# Shaping a minibinder for a NifU N-terminal domain

An arginine stands beside two cysteines and a hydrophobic patch on the target, the NIF system FeS cluster assembly NifU N-terminal domain-containing protein from an unclassified Hyphomicrobium. All structures and binding outcomes here are computed rather than measured.

Target sequence: MANLDEIYNTRILELAGAISRTGRLAHPHGTATGHSKLCGSTVTVDLELEDGRVSDFGQSVKACLLGQASASVMAREIVGSTPEELRTVGNTMRAMLKEGGPPPAGRWADLAVLEPVRNYKARQASTLLVFDAVERALDDAVLRTDALQVAR

Starting binder, 66 residues: DEEEKEELIEQIIFDFPELAILFGYFLKNRSSGGNSEDDKGFKNLEKVFEHRFKNFVKKFYEVLLQ

Predicted starting complex, target first:
């Protein structure tokens, strides 16, 4: 069985404690809230987009330690990312946790510390929550503005 | 509801180790004089603990009331 030290290690604690961009944006182009009934986690994200890339990000995170770590990496790397890149990292994370896929690479590589969560099904949803919320916020941005729909 | 009660008990069992690890972290970092210059990291983890503990107690009450 998975060892708790495998999941709740110093690296996870460092990421969760380093979470950034906490707070709401005044005028988000898209926003979404994700909720995990299993652990009671809630993640709200706000996005601003400029020239097809995320230009600003805010979040309100009430999550388990693993969800905090995921949100920490998201907040660190999301500005400058395209919607396609964000959907790709979300799909990579789902494959890693649910299907034994490889961890994310590049600037998302710190998410690899979450790979042991593949052995803890009860924690997978909360670990993925910020990715789900960001993808829905991207969809919300498309629905809200004709400029974003036209730019597609 | 017996199936719902069993699910809640399972959730409680999965929740408890995280609380213990976070609590141990706070005790060790307090005692050692930890990273006092970066209170933000400690405060962020404290918020995680408070949220998880509150939800743990809520689940525990839900089990007792069924």
């Amino acid at each position: 069985m998975a060892n708790l030290d495998e999941i709740y290690n110093t690296r996870i604690l460092e990421l969760a404690g380093a979470i950034s961009r906490t707070g709401r944006l005044a005028h988000p182009h898209g926003t979404a809230t994700g909720h995990s009934k299993l652990c009671g986690s809630t993640v709200t994200v706000d996005l601003e987009l400029e020239d097809g890339r995320v230009s600003d990000f805010g979040q309100s995170v009430k999550a388990c330690l693993l969800g905090q770590a995921s949100a920490s990496v998201m907040a660190r790397e999301i500005v400058g990312s395209t919607p396609e890149e964000l959907r790709t990292v979300g799909n990579t994370m789902r494959a890693m946790l649910k299907e034994g896929g490889p961890p994310p690479a590049g600037r998302w590589a710190d998410l690899a510390v979450l790979e042991p969560v593949r052995n803890y099904k009860a924690r997978q949803a909360s670990t993925l929550l910020v990715f789900d919320a960001v993808e829905r916020a991207l969809d919300d941005a498309v629905l809200r503005t004709d400029a974003l729909q036209v730019a597609r | 509801d017996e199936e719902e009660k069993e699910e809640l008990i399972e959730q409680i069992i999965f929740d408890f180790p995280e609380l213990a690890i976070l609590f141990g972290y706070f005790l060790k970092n307090r005692s050692s004089g930890g990273n006092s210059e970066d209170d933000k990291g400690f405060k962020n983890l404290e918020k995680v603990f408070e949220h998880r503990f509150k939800n743990f107690v809520k689940k525990f009450y839900e089990v007792l009331l069924q």

Two binder helices meet the target. The first runs past the target's Arg123 and Tyr8, and the second crosses its Gly17 and Cys64. Each trial mutates the parent, meaning the best binder so far.

## Trial 1

What happens on changing tyrosine 25 to phenylalanine and leucine 45 to lysine, when both touch the target's Leu13 and Leu45 also meets its Ala16 and Gly17?

Predicted affinity decreases sharply, and no reliable pose emerges. Burying a charge in a nonpolar patch is a plausible cause, though neither mutation is tested alone.

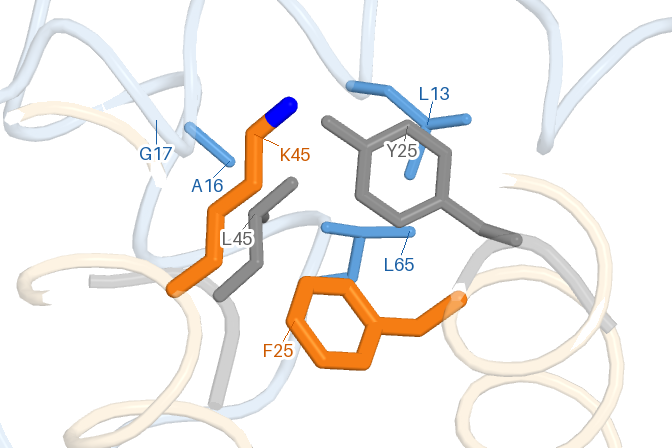
Lys45 and Phe25 overlaid on the parent's pose near target Leu13 and Ala16, with old side chains gray, new ones orange and target residues blue. These views use one predicted model apiece and draw its polar contacts as dashes; the description keeps to bonds found in a majority of the models.

## Trial 2

The binder's His51 rests against the target's Lys62 and Ala63. What does changing histidine 51 to phenylalanine do?

The score holds level, and the parent stays. The new ring keeps both partners, suggesting that histidine's polar nitrogens are dispensable here.

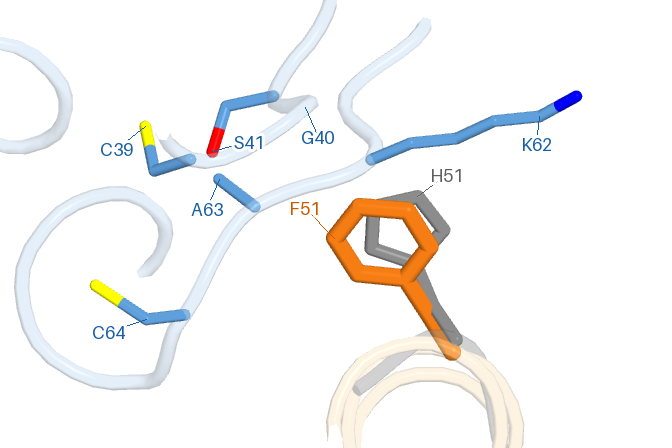
Histidine 51 to phenylalanine, beside target Lys62 and Ala63.

## Trial 3

How does leucine 45 to phenylalanine fare against the target's Leu13, Ala16 and Gly17?

The variant is inferior by the score and cannot be placed with confidence. Hydrophobicity alone seems insufficient: a rigid ring may fit this patch less well than leucine.

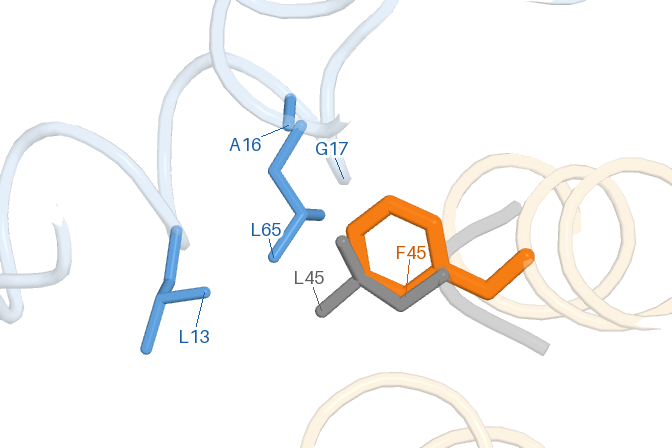
Leucine 45 to phenylalanine, near target Leu13, Ala16 and Gly17.

## Trial 4

The binder's Gly41 only grazes the target's Gly17. What follows from glycine 41 to tyrosine?

The modelled interface deteriorates badly, leaving no dependable pose. There is probably too little room for a large ring so near the target's helix.

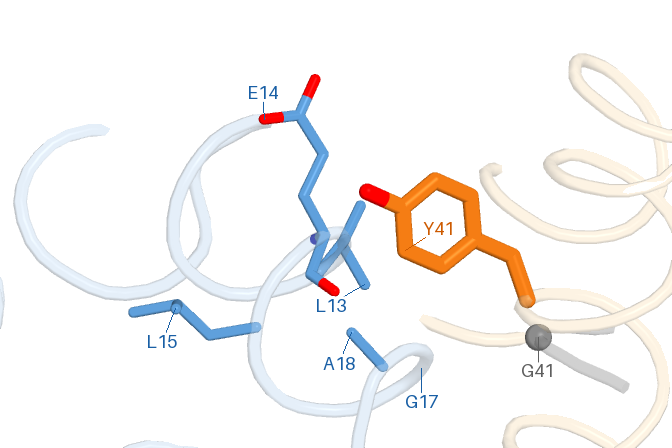
Glycine 41 to tyrosine, overlaid on the parent's pose near target Glu14, Gly17 and Ala18.

## Trial 5

The binder's Asp15 forms a salt bridge with target Arg123, while its Asn44 hydrogen-bonds to the backbone of target Gly17 and touches Ile19. What of aspartate 15 to methionine with asparagine 44 to serine?

Predicted affinity decreases steeply, and the binder's placement becomes uncertain. Methionine cannot form the salt bridge and serine may not reach the backbone, so either loss could matter.

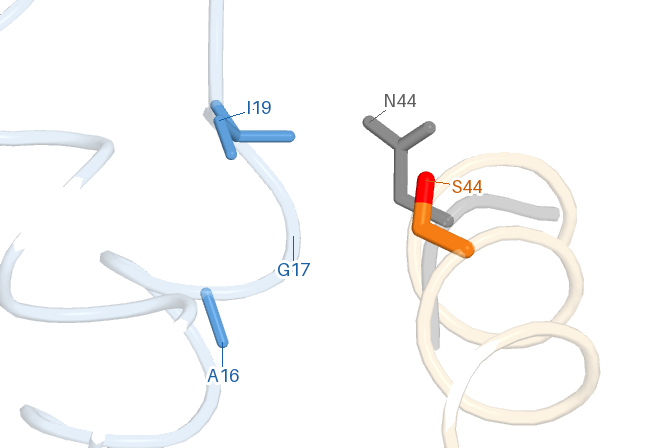
Asparagine 44 to serine, overlaid on the parent's pose near target Gly17 and Ile19.

## Trial 6

The binder's Leu45 covers target Leu13, Ala16 and Gly17, and its Val48 sits against target Cys64, Leu65 and Gln68. What comes of leucine 45 to phenylalanine plus valine 48 to arginine?

This pair is far inferior by the score, with no convincing pose. Phenylalanine alone costs less, so arginine likely adds harm by crowding a charge into a snug site.

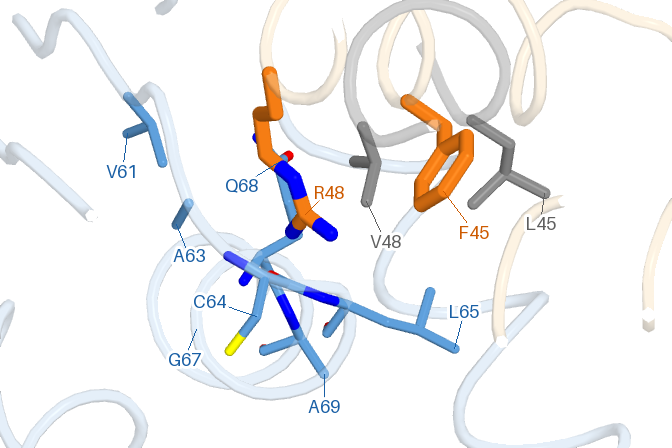
Phe45 and Arg48 overlaid on the parent's pose, with target Cys64, Leu65 and Gln68.

## Trial 7

In the first helix, Pro17 touches target Leu4, and Leu22 touches target Leu65. How do proline 17 to isoleucine and leucine 22 to threonine fare together?

The modelled interface improves greatly, and this variant becomes the parent. Ile17 reaches the target's Met1, Leu4 and Tyr8, while Thr22 only brushes Leu65. The binder's Glu7, Glu10 and Gln11 also gain contacts. Replacing proline may steady the helix while adding nonpolar surface, but neither mutation can be credited separately.

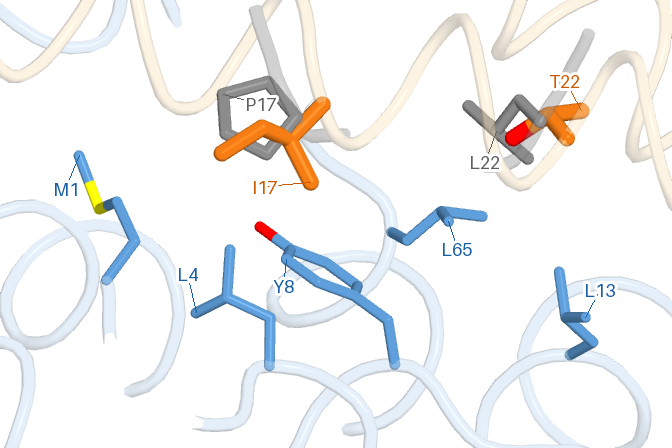
Proline 17 to isoleucine and leucine 22 to threonine, with target Met1, Leu4, Tyr8 and Leu65.

## Trial 8

The binder's Glu7 touches target Leu38, and its Phe14 lies among target Leu4, Tyr8, Tyr120, Ala122 and Arg123. What do glutamate 7 to arginine and phenylalanine 14 to tyrosine bring?

Predicted affinity decreases. Arg7 still meets Leu38, but Tyr14 loses Leu4 and Tyr8. The added hydroxyl may displace the ring, although the charge reversal could also contribute.

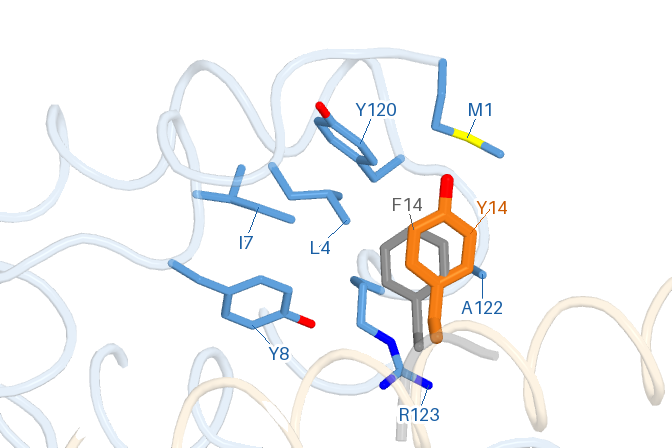
Phenylalanine 14 to tyrosine, among target Leu4, Tyr8, Tyr120 and Arg123.

## Trial 9

What does glycine 41 to threonine do, where the binder hardly reaches the target's Gly17?

The result is superior by the score and is carried forward. Thr41 settles against Gly17, and the binder's Ile21 gains contact with target Leu13. A small side chain seems to fill a gap too tight for tyrosine.

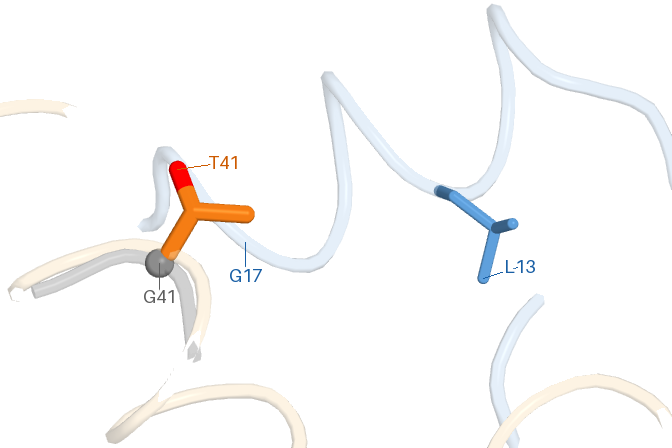
Glycine 41 to threonine, beside target Leu13 and Gly17.

## Trial 10

The parent's Phe14 contacts the target's Tyr8, Tyr120, Ala122 and Arg123. What is the effect of phenylalanine 14 to glutamine?

The modelled interface deteriorates severely. Of those partners, Gln14 keeps only Arg123. A flexible amide apparently cannot replace a nonpolar ring against the two tyrosines.

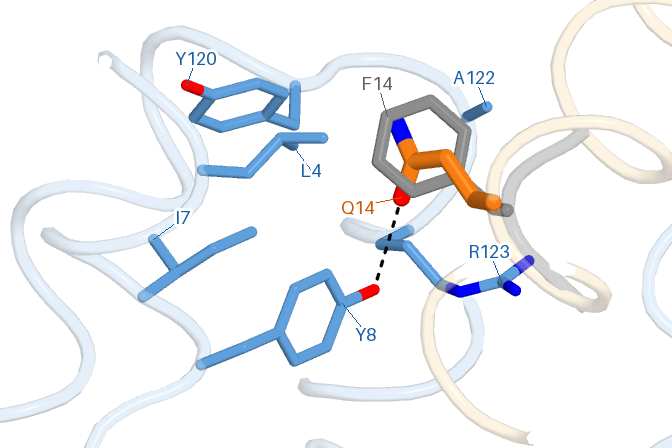
Phenylalanine 14 to glutamine, near target Tyr8, Tyr120 and Arg123.

## Trial 11

The binder's Leu45 lies on target Leu13, Ala16 and Gly17, and its Lys59 hydrogen-bonds to the backbone of target Leu38 and Cys39. What about leucine 45 to tyrosine with lysine 59 to histidine?

Predicted affinity decreases. Tyr45 keeps leucine's partners, adds target Leu65 and hydrogen-bonds to the Leu13 backbone, while His59 bonds only to Leu38. The added contacts do not explain the decline, but it fits the earlier setback with a ring at position 45.

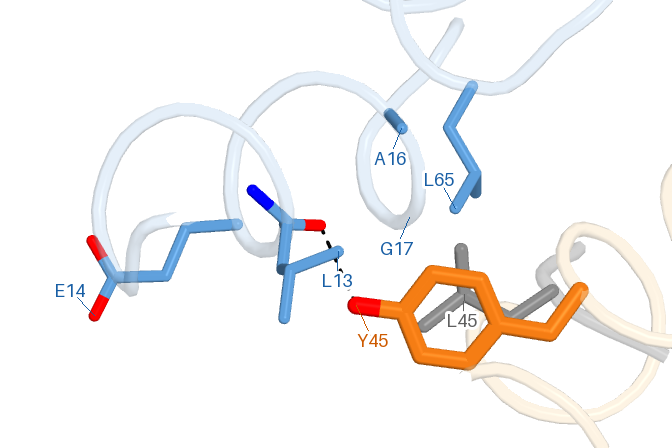
Leucine 45 to tyrosine, with target Leu13, Ala16, Gly17 and Leu65.

## Trial 12

The binder's Asp15 pairs with target Arg123. Its Arg52 lies near that same arginine, bonds to the backbone of target Cys39 and touches Ala63 and Cys64. How do aspartate 15 to valine and arginine 52 to tyrosine fare?

By the score the variant is far inferior, and its pose is unresolved. Losing the salt bridge is again a suspect, though the bulky tyrosine may share the blame.

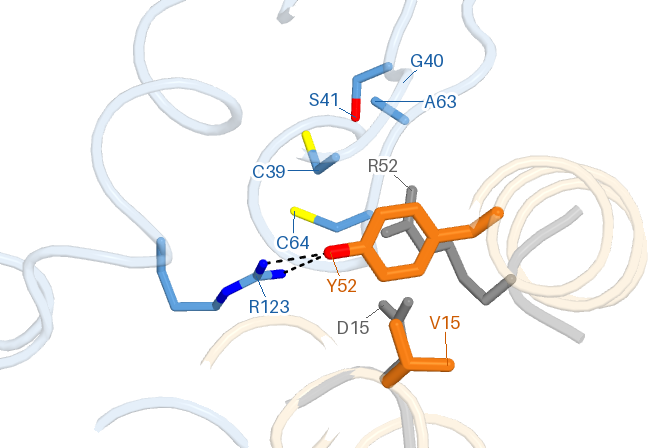
Arginine 52 to tyrosine and aspartate 15 to valine, near target Cys39, Cys64 and Arg123.

## Trial 13

What happens with arginine 52 to asparagine alone, replacing the side chain that meets target Cys39, Ala63 and Cys64?

Predicted affinity increases, giving a new parent. Asn52 merely skims the target's Cys64 and Leu65. The binder's Asn44 gains a backbone hydrogen bond to target Gln68, although several polar contacts elsewhere disappear. Relief of repulsion from target Arg123 may outweigh those losses.

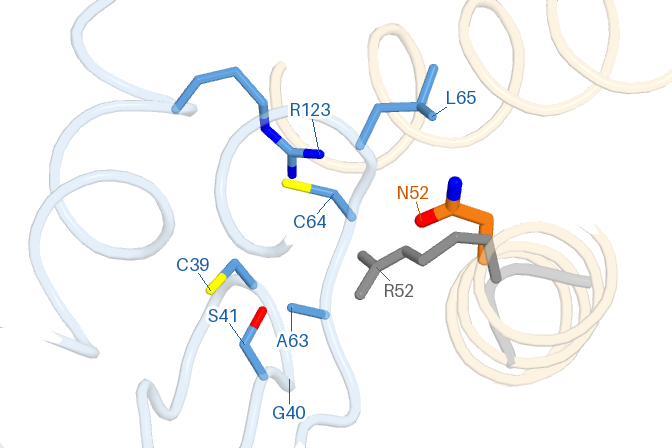
Arginine 52 to asparagine, near target Cys64, Leu65 and Arg123.

## Trial 14

The binder's Lys47 has no lasting contact with the target. Does lysine 47 to aspartate matter?

Predicted affinity is essentially unchanged, so the parent stays. Asp47 also finds no partner, which probably explains why the charge reversal is tolerated.

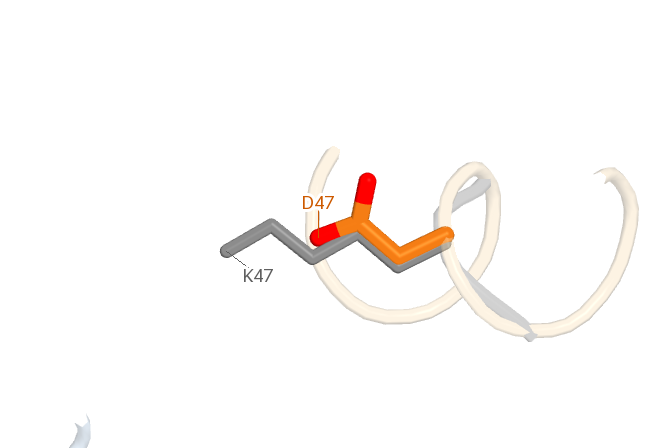
Lysine 47 to aspartate, with no target residue close enough to draw.

## Trial 15

The binder's Ile17 touches target Leu4 and Tyr8, and its Thr41 touches target Gly17. What do isoleucine 17 to leucine and threonine 41 to asparagine change?

The pair scores about level and is not kept. Leu17 retains only Leu4, and Asn41 still meets Gly17. Both positions seem to accept side chains of similar size.

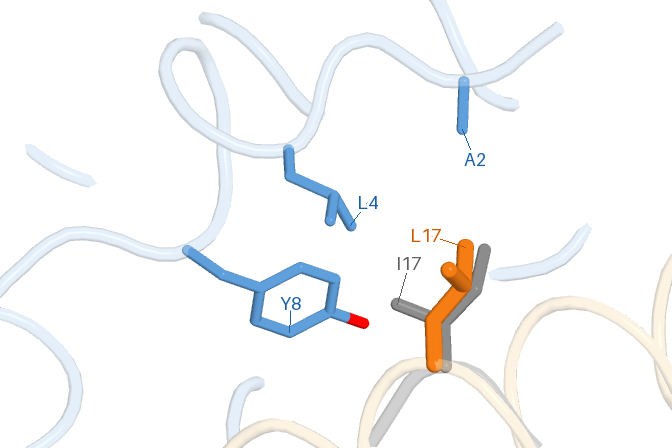
Isoleucine 17 to leucine, beside target Leu4 and Tyr8.

## Trial 16

How does histidine 51 to phenylalanine fare in the current parent, where His51 still touches target Lys62 and Ala63?

Again the score barely moves, and histidine stays. Phe51 additionally reaches the target's Gly40, Ser41 and Cys64, so broader contact need not raise predicted affinity.

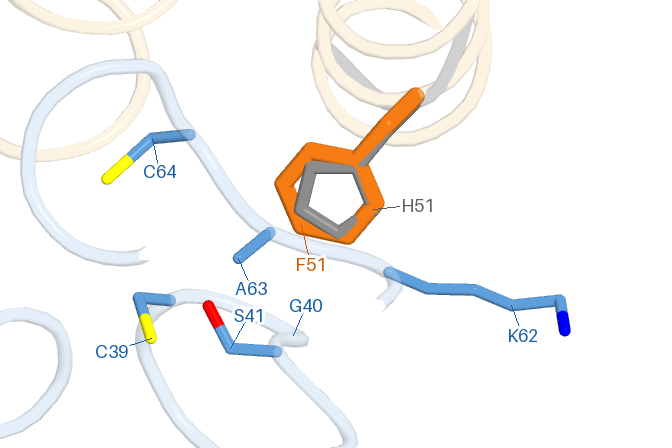
Histidine 51 to phenylalanine, with target Gly40, Ser41, Lys62, Ala63 and Cys64.

## Trial 17

What does valine 57 to isoleucine do at a position without a steady target partner?

The modelled interface is much the same, and the parent is retained. Ile57 likewise makes no regular contact, so its extra methyl group presumably adds little.

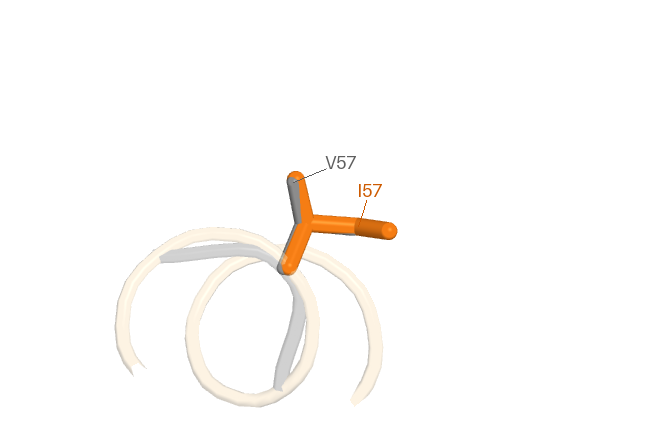
Valine 57 to isoleucine, with no target residue near enough to show.

## Trial 18

The binder's Lys59 bonds to the backbone of target Leu38 and Cys39, near Arg123, while its Val63 has no steady partner. What follows from lysine 59 to histidine and valine 63 to leucine?

Predicted affinity holds steady, and neither is adopted. His59 keeps only the Leu38 bond, and Leu63 remains unengaged. Reduced repulsion may offset the lost bond. This also points toward Tyr45 as the liability in trial 11.

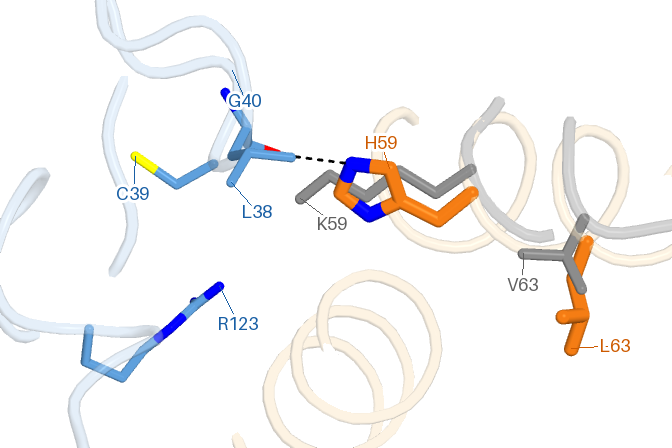
Lysine 59 to histidine and valine 63 to leucine, with target Leu38, Cys39 and Arg123.

## Trial 19

The binder's Glu4 lacks a regular partner, while its Val48 meets target Cys64, Leu65 and Gln68. What of glutamate 4 to leucine with valine 48 to isoleucine?

The variant roughly ties with the parent, which stays. Ile48 keeps valine's partners and the new leucine grazes target Leu38, while the binder's Asn44 and Leu45 shed some contacts. Position 48 appears to tolerate slightly more nonpolar bulk.

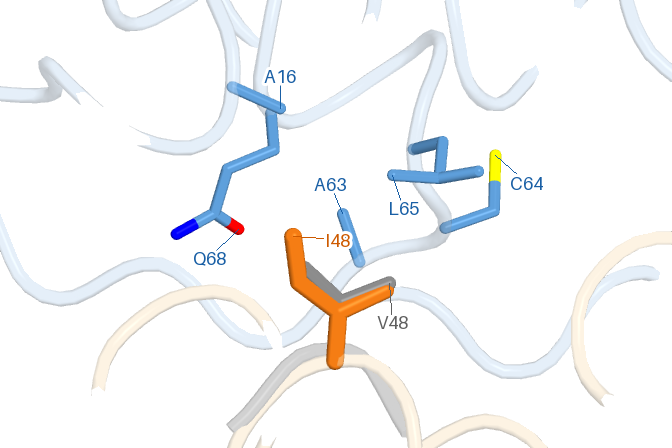
Valine 48 to isoleucine, against target Cys64, Leu65 and Gln68.

## What this target wants from a binder

The best design comes from trial 13 and is far superior to the start by the score. It carries Ile17, Thr22, Thr41 and Asn52, and its interface is confidently predicted.

Final sequence: DEEEKEELIEQIIFDFIELAITFGYFLKNRSSGGNSEDDKTFKNLEKVFEHNFKNFVKKFYEVLLQ

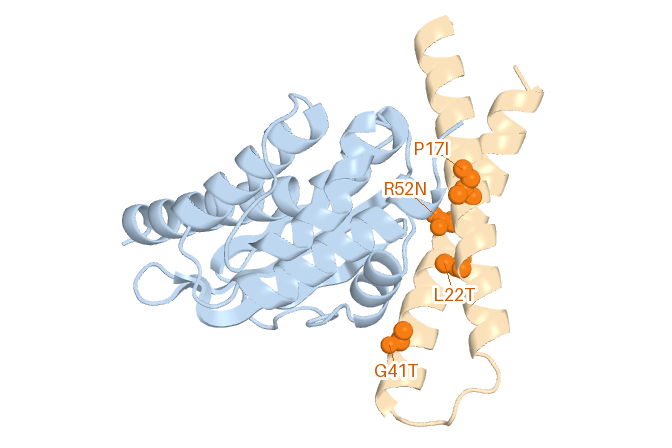
The final complex, with the target pale blue, the binder pale orange and side chains that differ from the start as orange spheres.

On the binder's first helix, the predictions favor phenylalanine at 14 against target Tyr8 and Tyr120. They also favor a branched nonpolar residue at 17 against target Leu4, tested only alongside Thr22. The binder's Asp15 pairs with target Arg123 and looks worth keeping, though it is never changed alone. Its Gln11 and Glu18 supply hydrogen bonds but remain untested.

On the second helix, the predictions favor a modest side chain at 41 over target Gly17, leucine at 45, valine or isoleucine at 48, and a small neutral residue such as asparagine at 52. The binder's Asn44, Asn55 and Lys59 bond to the target's backbone, while position 51 accepts either ring tried.

The predictions disfavor aromatic rings at 41 or 45 and glutamine at 14. Less certainly, because the evidence comes from paired mutations, they argue against positive charge at 45 or 48 and against removing the acid that faces the target's Arg123.